An isoleucine on an exposed β-strand lies at the centre of this site on N-acetylmuramoyl-L-alanine amidase, with a helix on one side and a loop just beyond it. A 64-residue minibinder was varied against this surface, each set of swaps being made on the best design so far, here called the working design. All structures and binding effects described were computed, and none was measured.

Target sequence: MKICITVGHSILKGGKSTGVNGIVDEYNYNKKLAPMLAEMLISQGNTVDVIICPERHFMSEREEFFYRVPKVNSGKYDLLVELHLNKADGTQCGTEVLYYGKEGLEYAKRVSNRLGELFENRGAKKRENLYILRNTNPVAIQIESFFCDNVNDCNKANESGYDYIARLITEGILNKDINM

Starting binder sequence: MEIELEGEPEDDEAAEIVELFRRVFRRRRSPGELRLIILGRDRDGRRPVEFVLRVRRRRRRRRR

Structure prediction before any mutation:
Amino acid sequence: MKICITVGHSILKGGKSTGVNGIVDEYNYNKKLAPMLAEMLISQGNTVDVIICPERHFMSEREEFFYRVPKVNSGKYDLLVELHLNKADGTQCGTEVLYYGKEGLEYAKRVSNRLGELFENRGAKKRENLYILRNTNPVAIQIESFFCDNVNDCNKANESGYDYIARLITEGILNKDINM
Amino acid sequence: MEIELEGEPEDDEAAEIVELFRRVFRRRRSPGELRLIILGRDRDGRRPVEFVLRVRRRRRRRRR
Repeated sequence: MKICITVGHSILKGGKSTGVNGIVDEYNYNKKLAPMLAEMLISQGNTVDVIICPERHFMSEREEFFYRVPKVNSGKYDLLVELHLNKADGTQCGTEVLYYGKEGLEYAKRVSNRLGELFENRGAKKRENLYILRNTNPVAIQIESFFCDNVNDCNKANESGYDYIARLITEGILNKDINM
Repeated sequence: MEIELEGEPEDDEAAEIVELFRRVFRRRRSPGELRLIILGRDRDGRRPVEFVLRVRRRRRRRRR
């Protein structure tokens, strides 16, 4: 497959994050996850592009989308995977994968089930109004890997490392076991 | 293996992101290629900067 990985959000020119921050910062976590995921998917015979917004380059989240969405749509990808973390009140936990259409549901179920081996499995969730899912041409999923403000989720992620979480995501995307 | 980067990061944020990917990709045991698109602007503020990270076999050197 030709796969696009996008890291959600950035830190704006004014220093404000457009993502969530708790015990773990969403943007900083996913910048480190993305290279692991990309490398693993390439090792399984896929073509991978990664798109990241650098810190302190944009004035707003709208401007981030203005650059990201056209780059995705010009690439003619089979799958778009956008990396996020969740946040609530510090007591909610688990993993969920957001999707738009029927093809996205299949990927979202598989990825949420694999991440569910480590985190509470909140499942695949349809989200027709999310900007990245609605406005990109490829089959797309948005991965909410865990709650960045939940102590237990953050401990699980830290103890497992980026390699393990990237493996779970890759196994879900490709629907196969990967020996490490 | 030898890592080759097409493109030159012109600021510290882009260079930091490129280094995150270099660190992971230098562990590869086979050739591979990643297109890394950093959506910052060039020095003139005009467009995203694109990089290609390639892992290649080291060329055989002459014996001497």

In the starting model, the binder's second strand paired with that isoleucine, target Ile52, and with target Val50. The binder's helix lay along the target helix that carries Lys31 to Ile42.

## Variant 1: positions 34 and 38

Two swaps were made in the binder's second strand, Leu34 to Tyr and Ile38 to Tyr. The leucine had rested on target Ile42 and the isoleucine on target Pro54. Predicted affinity fell steeply. Both tyrosines kept those partners and Tyr38 added target Ile52, but contacts with target Lys31, Ala34 and His57 disappeared elsewhere. The larger rings may have shifted the binder, and the starting design was retained.

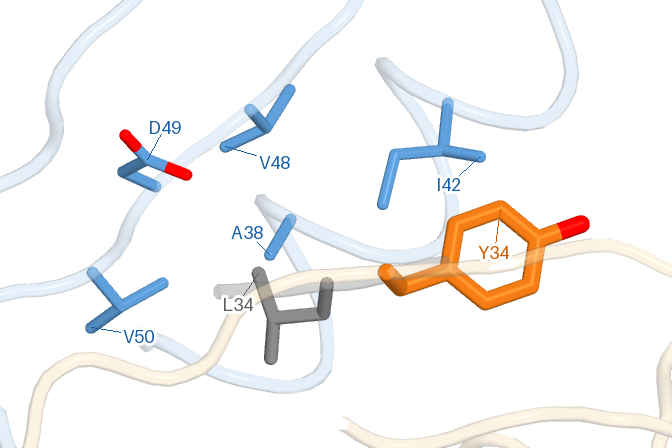
Binder Leu34 to Tyr, with the old side chain gray, the new one orange, and target Ala38, Ile42, Val48, Asp49 and Val50 blue. Throughout, dashed lines are the polar contacts of just the one model drawn; the discussion ignores those that don't recur across predictions.

## Variant 2: positions 39 and 46

Leu39 to Pro was paired with Arg46 to Leu. Binder Leu39 had formed a backbone hydrogen bond with target Ile52 and touched Cys53 and Tyr67, while Arg46 had no lasting partner. The variant was superior by the score and became the working design. Pro39 settled on target Pro54, binder Glu13 gained a salt bridge to target Arg56, and Leu46 made no steady contact. Proline cannot donate a backbone hydrogen bond, but its rigidity may suit the place where the target strand becomes a loop. Neither swap was tested alone.

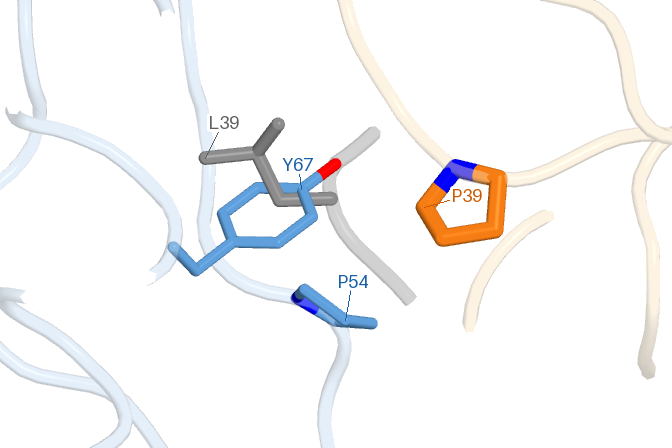
Binder Leu39 to Pro near target Pro54 and Tyr67, with the old binder laid onto the new pose.

## Variant 3: positions 31 and 40

Pro31 to Val, in a loop, and Gly40 to Tyr, in the second strand, replaced binder residues with no consistent target contact. The predicted effect was strongly negative. Val31 only grazed target Ile42 and Tyr40 found no steady partner, while other contacts were both gained and lost. These changes did not explain so large a fall.

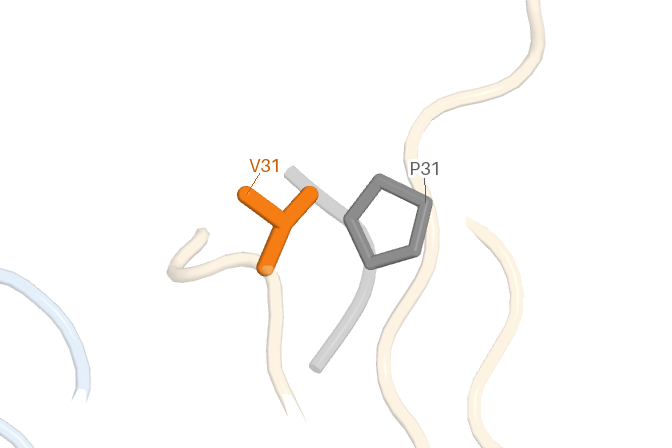
Binder Pro31 to Val, with no target residue near enough to be drawn.

## Variant 4: positions 17 and 46

Ile17 to Leu came with the reversal Leu46 to Arg. From the binder helix, Ile17 had touched target Lys31, Ile52 and Glu55, whereas Leu46 had no regular partner. The pair was predicted to be harmful. Leu17 no longer reached Glu55, and binder Glu13 lost its salt bridge to target Arg56, suggesting that isoleucine's branching helped seat this end of the helix. The reversal may also have contributed.

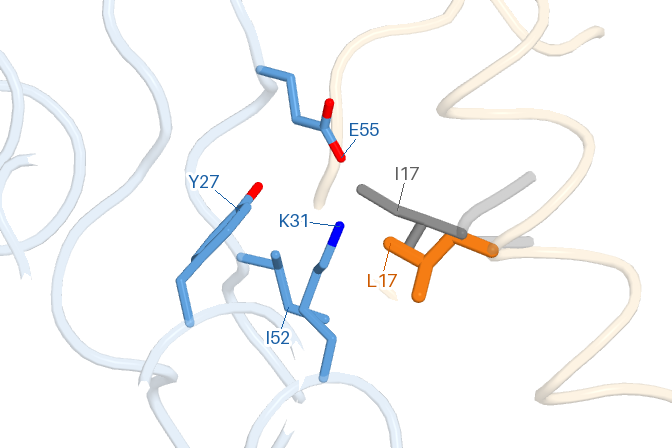
Binder Ile17 to Leu among target Tyr27, Lys31, Ile52 and Glu55.

## Variant 5: positions 33 and 37

The second strand received Glu33 to Leu and Ile37 to Trp. Glu33 had brushed target Ile42, while Ile37 had made backbone hydrogen bonds with target Val50 and Ile52 and lain against Ile51 and Lys71. Predicted affinity fell. Leu33 remained peripheral, Trp37 lost the bond to Ile52, and binder Arg35 lost its salt bridge to target Asp49. The bulky indole probably disturbed the strand pairing.

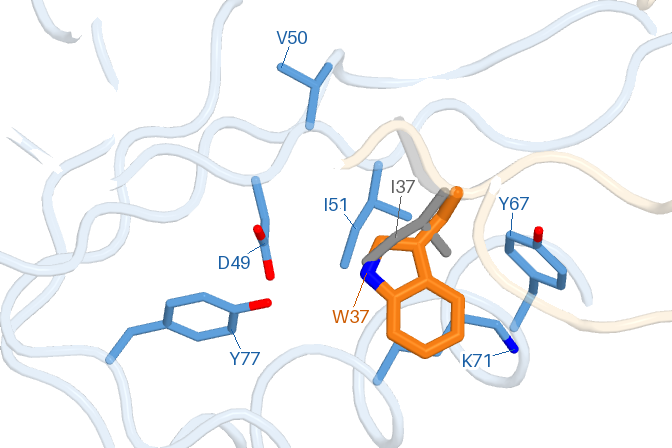
Binder Ile37 to Trp beside target Asp49, Val50, Ile51 and Lys71.

## Variant 6: positions 21, 33 and 36

This variant combined Phe21 to Tyr, Glu33 to Arg and Leu36 to Gln. Binder Phe21 had nestled among target Ala34, Pro35, Val50 and Ile52, with Leu36 also on Val50 and Glu33 at the edge of target Ile42. It was far inferior by the score, and no reliable bound arrangement emerged. Burying a hydroxyl and an amide in a nonpolar patch was a plausible cause.

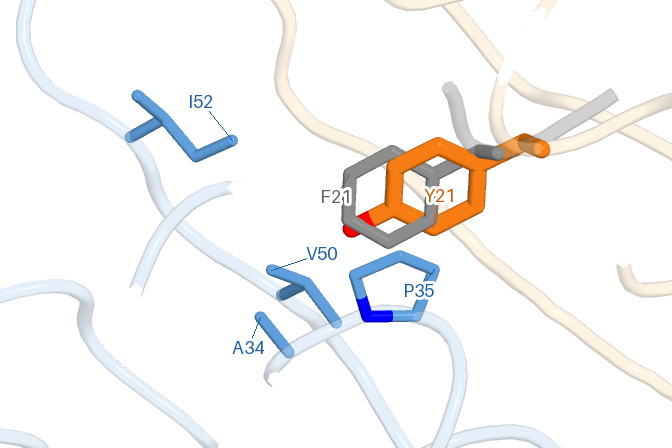
Binder Phe21 to Tyr with target Ala34, Pro35, Val50 and Ile52.

## Variant 7: positions 34, 36 and 50

Leu34 to Pro, Leu36 to Ala and Glu50 to Asp were made together. Binder Leu34 had covered target Ile42, Val48 and Val50, Leu36 had met Val50, and binder Glu50 had just reached target Lys71. The set was predicted to be very harmful, and the binder could not be placed with confidence. Proline may have distorted the strand here, while alanine offered less hydrophobic surface.

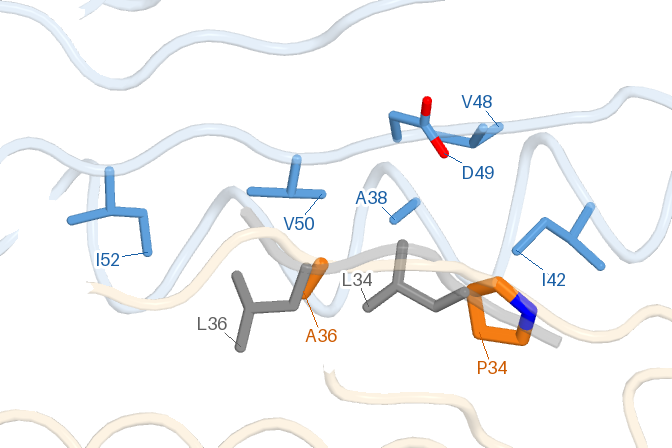
Binder Leu34 to Pro and Leu36 to Ala near target Ile42, Val48, Val50 and Ile52.

## Variant 8: positions 25, 33 and 40

Phe25 to Leu and Glu33 to Thr accompanied a second test of Gly40 to Tyr. Binder Phe25 had lain across target Ala38, Glu39 and Ile42, Glu33 had skimmed Ile42, and Gly40 had no steady partner. Predicted affinity rose, and this became the working design. Leu25 kept only Glu39, Thr33 stayed marginal, and Tyr40 packed against target Pro54 and His57. Binder Leu34, Leu36 and Ile38 gained target Ala38, Ile52 and Pro54, respectively. The smaller residue at 25 may have let the strand settle closer. Tyr40 had also appeared in the discarded variant 3, so any benefit from it seemed to depend on context.

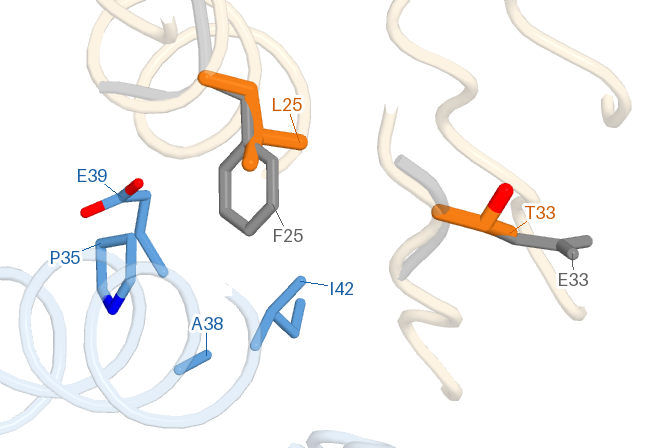
Binder Phe25 to Leu and Glu33 to Thr beside target Pro35, Ala38, Glu39 and Ile42.

## Variant 9: positions 13 and 37

Glu13 to Asp was combined with Ile37 to Trp. Binder Glu13 had touched target Glu55 and formed a salt bridge with Arg56, while Ile37 had paired with the target strand and contacted Asp49, Ile51 and Lys71. The predicted effect was sharply negative, with no dependable pose. Tryptophan again looked a poor fit, although the shorter aspartate might also have fallen short of Arg56.

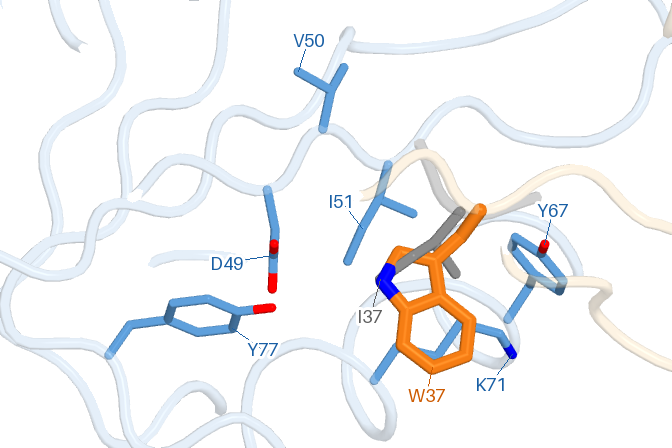
Binder Ile37 to Trp with target Asp49, Ile51, Tyr67, Lys71 and Tyr77.

## Variant 10: positions 27, 38 and 46

The swaps were Arg27 to Lys, Ile38 to Leu and Leu46 to Gln. In the working design, Arg27 touched target Met36 and formed a salt bridge with Asp163, Ile38 met target Pro54, and Leu46 now rested on target Tyr67. Predicted affinity fell a long way. Lys27 and Gln46 held no steady contacts, and Leu38 moved to target Ile52. Losses at several separate places probably added up.

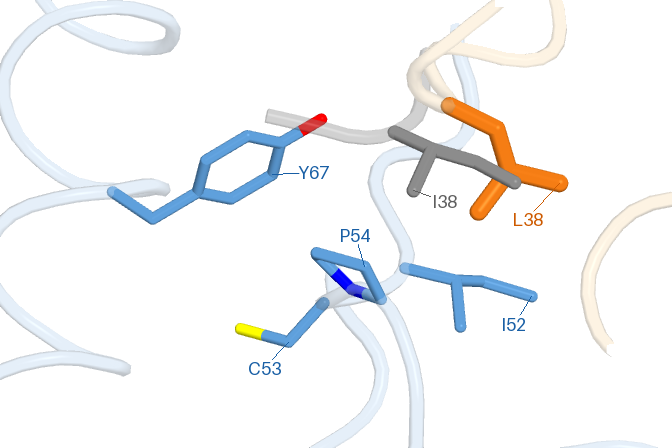
Binder Ile38 to Leu near target Ile52, Cys53, Pro54 and Tyr67.

## Variant 11: positions 24, 45 and 50

Val24 to Phe was joined by Gly45 to Ser and Glu50 to Gln. Binder Val24 had fitted against target Pro35, Met36 and Glu39, Gly45 had grazed target Tyr67, and Glu50 had formed a salt bridge with target Lys71. The result was much inferior by the score. Phe24 left Glu39 and reached target Lys32 and Tyr162, Ser45 had no steady partner, and Gln50 offered Lys71 only a hydrogen bond. The ring may have displaced the helix, compounding the lost charge pair.

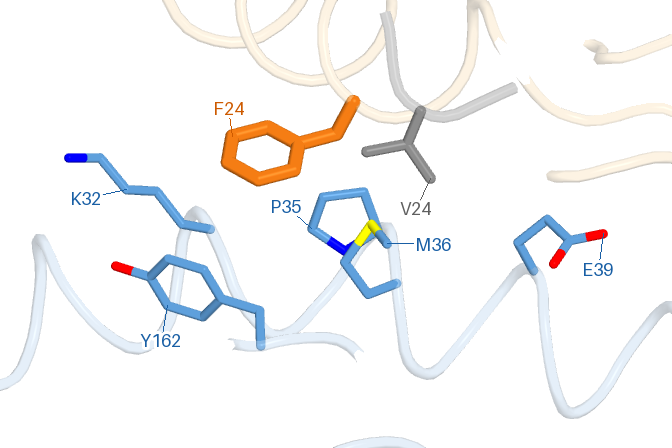
Binder Val24 to Phe among target Lys32, Pro35, Met36, Glu39 and Tyr162.

## Variant 12: positions 28 and 37

Arg28 to His was tried with Ile37 to Glu. Binder Arg28 had made a salt bridge with target Glu39 and a hydrogen bond with Ser43, and Ile37 had lain over target Asp49, Ile51 and Lys71. The swaps were predicted to be severely harmful, leaving the binder's position uncertain. Histidine is shorter than arginine and mostly neutral, and glutamate may have been repelled by Asp49.

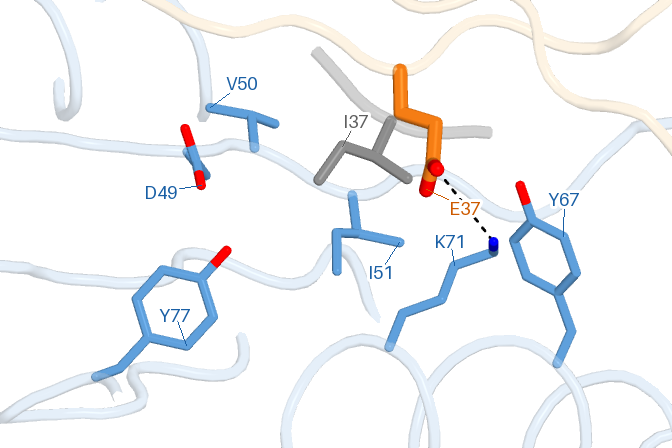
Binder Ile37 to Glu beside target Asp49, Val50, Ile51 and Lys71.

## Variant 13: positions 12, 34 and 49

This variant carried Asp12 to Ala, Leu34 to Ile and Val49 to Ser. Of these binder residues, only Leu34 had steady target partners, Ala38 and Ile42. The predicted effect was negative. Ile34 kept both partners, the other two positions stayed out of contact, and gains elsewhere accompanied losses. The contacts offered no clear explanation.

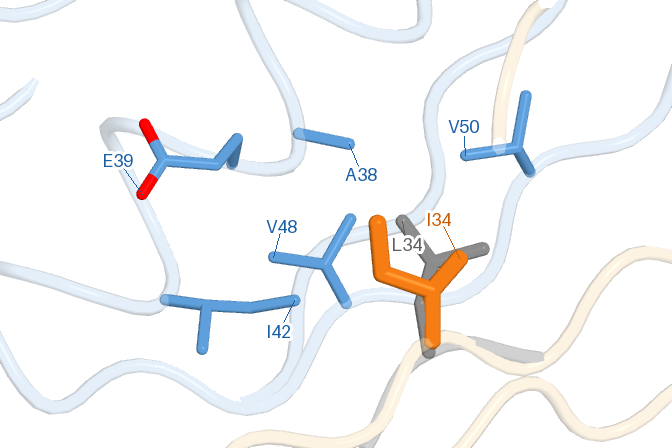
Binder Leu34 to Ile with target Ala38, Glu39, Ile42, Val48 and Val50.

## Variant 14: positions 24 and 27

The binder helix received Val24 to Trp and Arg27 to Ser. Both old residues had touched target Met36, with Val24 also on target Pro35 and Glu39 and Arg27 paired with target Asp163. Predicted affinity fell heavily, and no trustworthy complex was obtained. As with phenylalanine, a large ring at 24 may have crowded the helices, and serine could not supply the salt bridge.

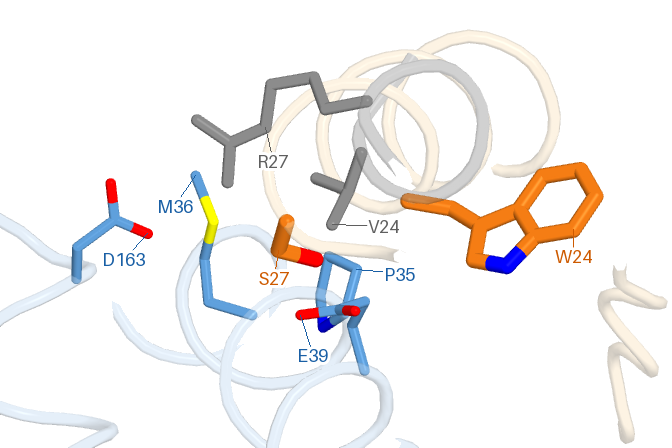
Binder Val24 to Trp and Arg27 to Ser, laid onto the earlier design's pose, near target Pro35, Met36, Glu39 and Asp163.

## Variant 15: positions 25, 28 and 37

Leu25 to Asp, Arg28 to Trp and Ile37 to Lys were introduced together. Binder Leu25 and Arg28 had both engaged target Glu39, and Ile37 had sat against target Asp49, Ile51 and Lys71. The variant was greatly inferior by the score and had no convincing pose. Charge repulsion was a reasonable inference, since Asp25 would face Glu39 and Lys37 would approach Lys71.

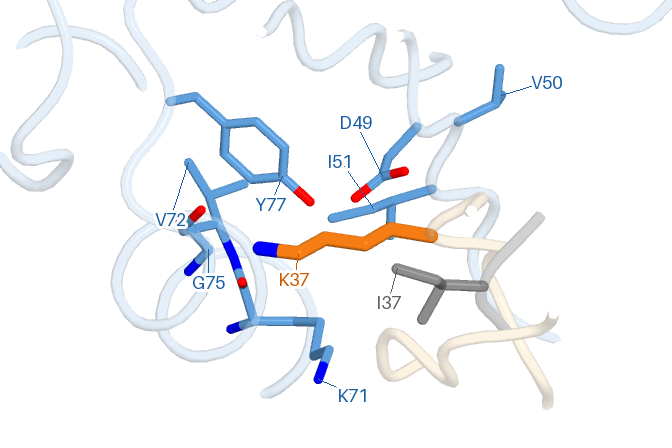
Binder Ile37 to Lys, laid onto the earlier design's pose, near target Asp49, Ile51, Lys71 and Tyr77.

## Variant 16: positions 13, 28 and 41

Glu13 to Tyr, Arg28 to His and Arg41 to Phe replaced binder residues that had formed salt bridges with target Arg56, Glu39 and Glu63, respectively. The combination was predicted to be highly harmful. Tyr13 hydrogen-bonded to target Tyr27 and the Cys53 backbone, His28 hydrogen-bonded to Glu39, and Phe41 lay on target His57. These contacts apparently did not compensate for the lost charge pairs.

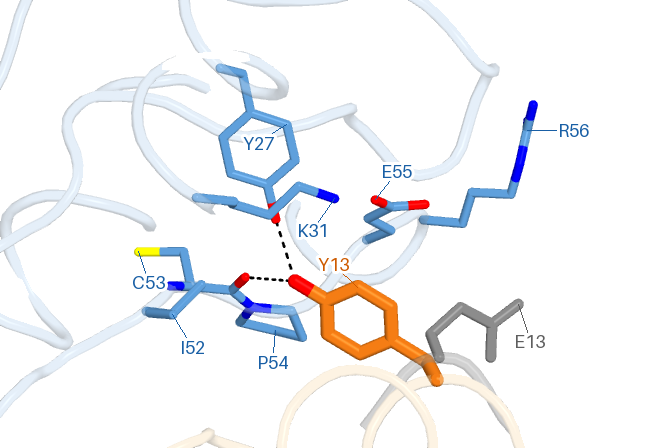
Binder Glu13 to Tyr among target Tyr27, Cys53, Pro54, Glu55 and Arg56.

## The resulting design

Variant 8 was the best overall, far superior to the start by the score and with a confidently predicted interface. It carried Leu39 to Pro and Arg46 to Leu from variant 2, together with Phe25 to Leu, Glu33 to Thr and Gly40 to Tyr.

Final binder sequence: MEIELEGEPEDDEAAEIVELFRRVLRRRRSPGTLRLIIPYRDRDGLRPVEFVLRVRRRRRRRRR

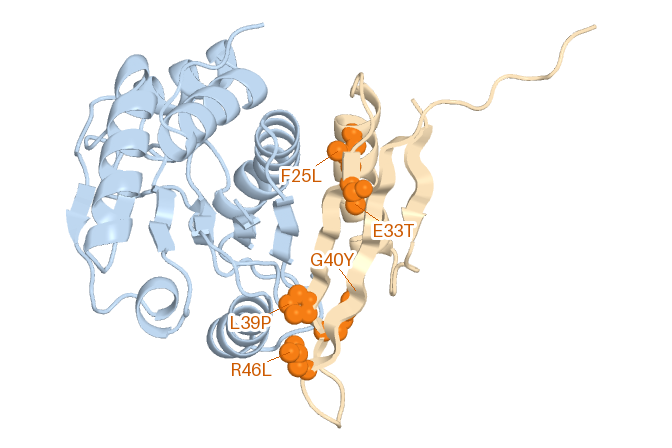
The whole final complex, with the target pale blue, the binder pale orange and the side chains that differ from the start as orange spheres.

The predictions favored a binder whose backbone at positions 35 and 37 paired with target Val50 and Ile52, surrounded by closely fitting nonpolar side chains. These were binder Leu34, Leu36, Ile37 and Ile38 on the strand, and Ile17, Phe21, a compact Val24 and Leu25 on the helix. Binder Pro39 and Tyr40 met the target loop around Pro54, although each arrived alongside other swaps.

Around this core, the predictions favored complementary charges: binder Glu13, Arg27, Arg28, Arg35, Arg41 and Glu50 opposite target Arg56, Asp163, Glu39, Asp49, Glu63 and Lys71, respectively. Because every variant combined swaps, the preferences of single positions remained inferences. With that caution, the changes to avoid were large rings at binder positions 24, 34, 37 and 38, a charge at 37, polar groups at 21 and 36, proline at 34, and removal of the surrounding salt bridges.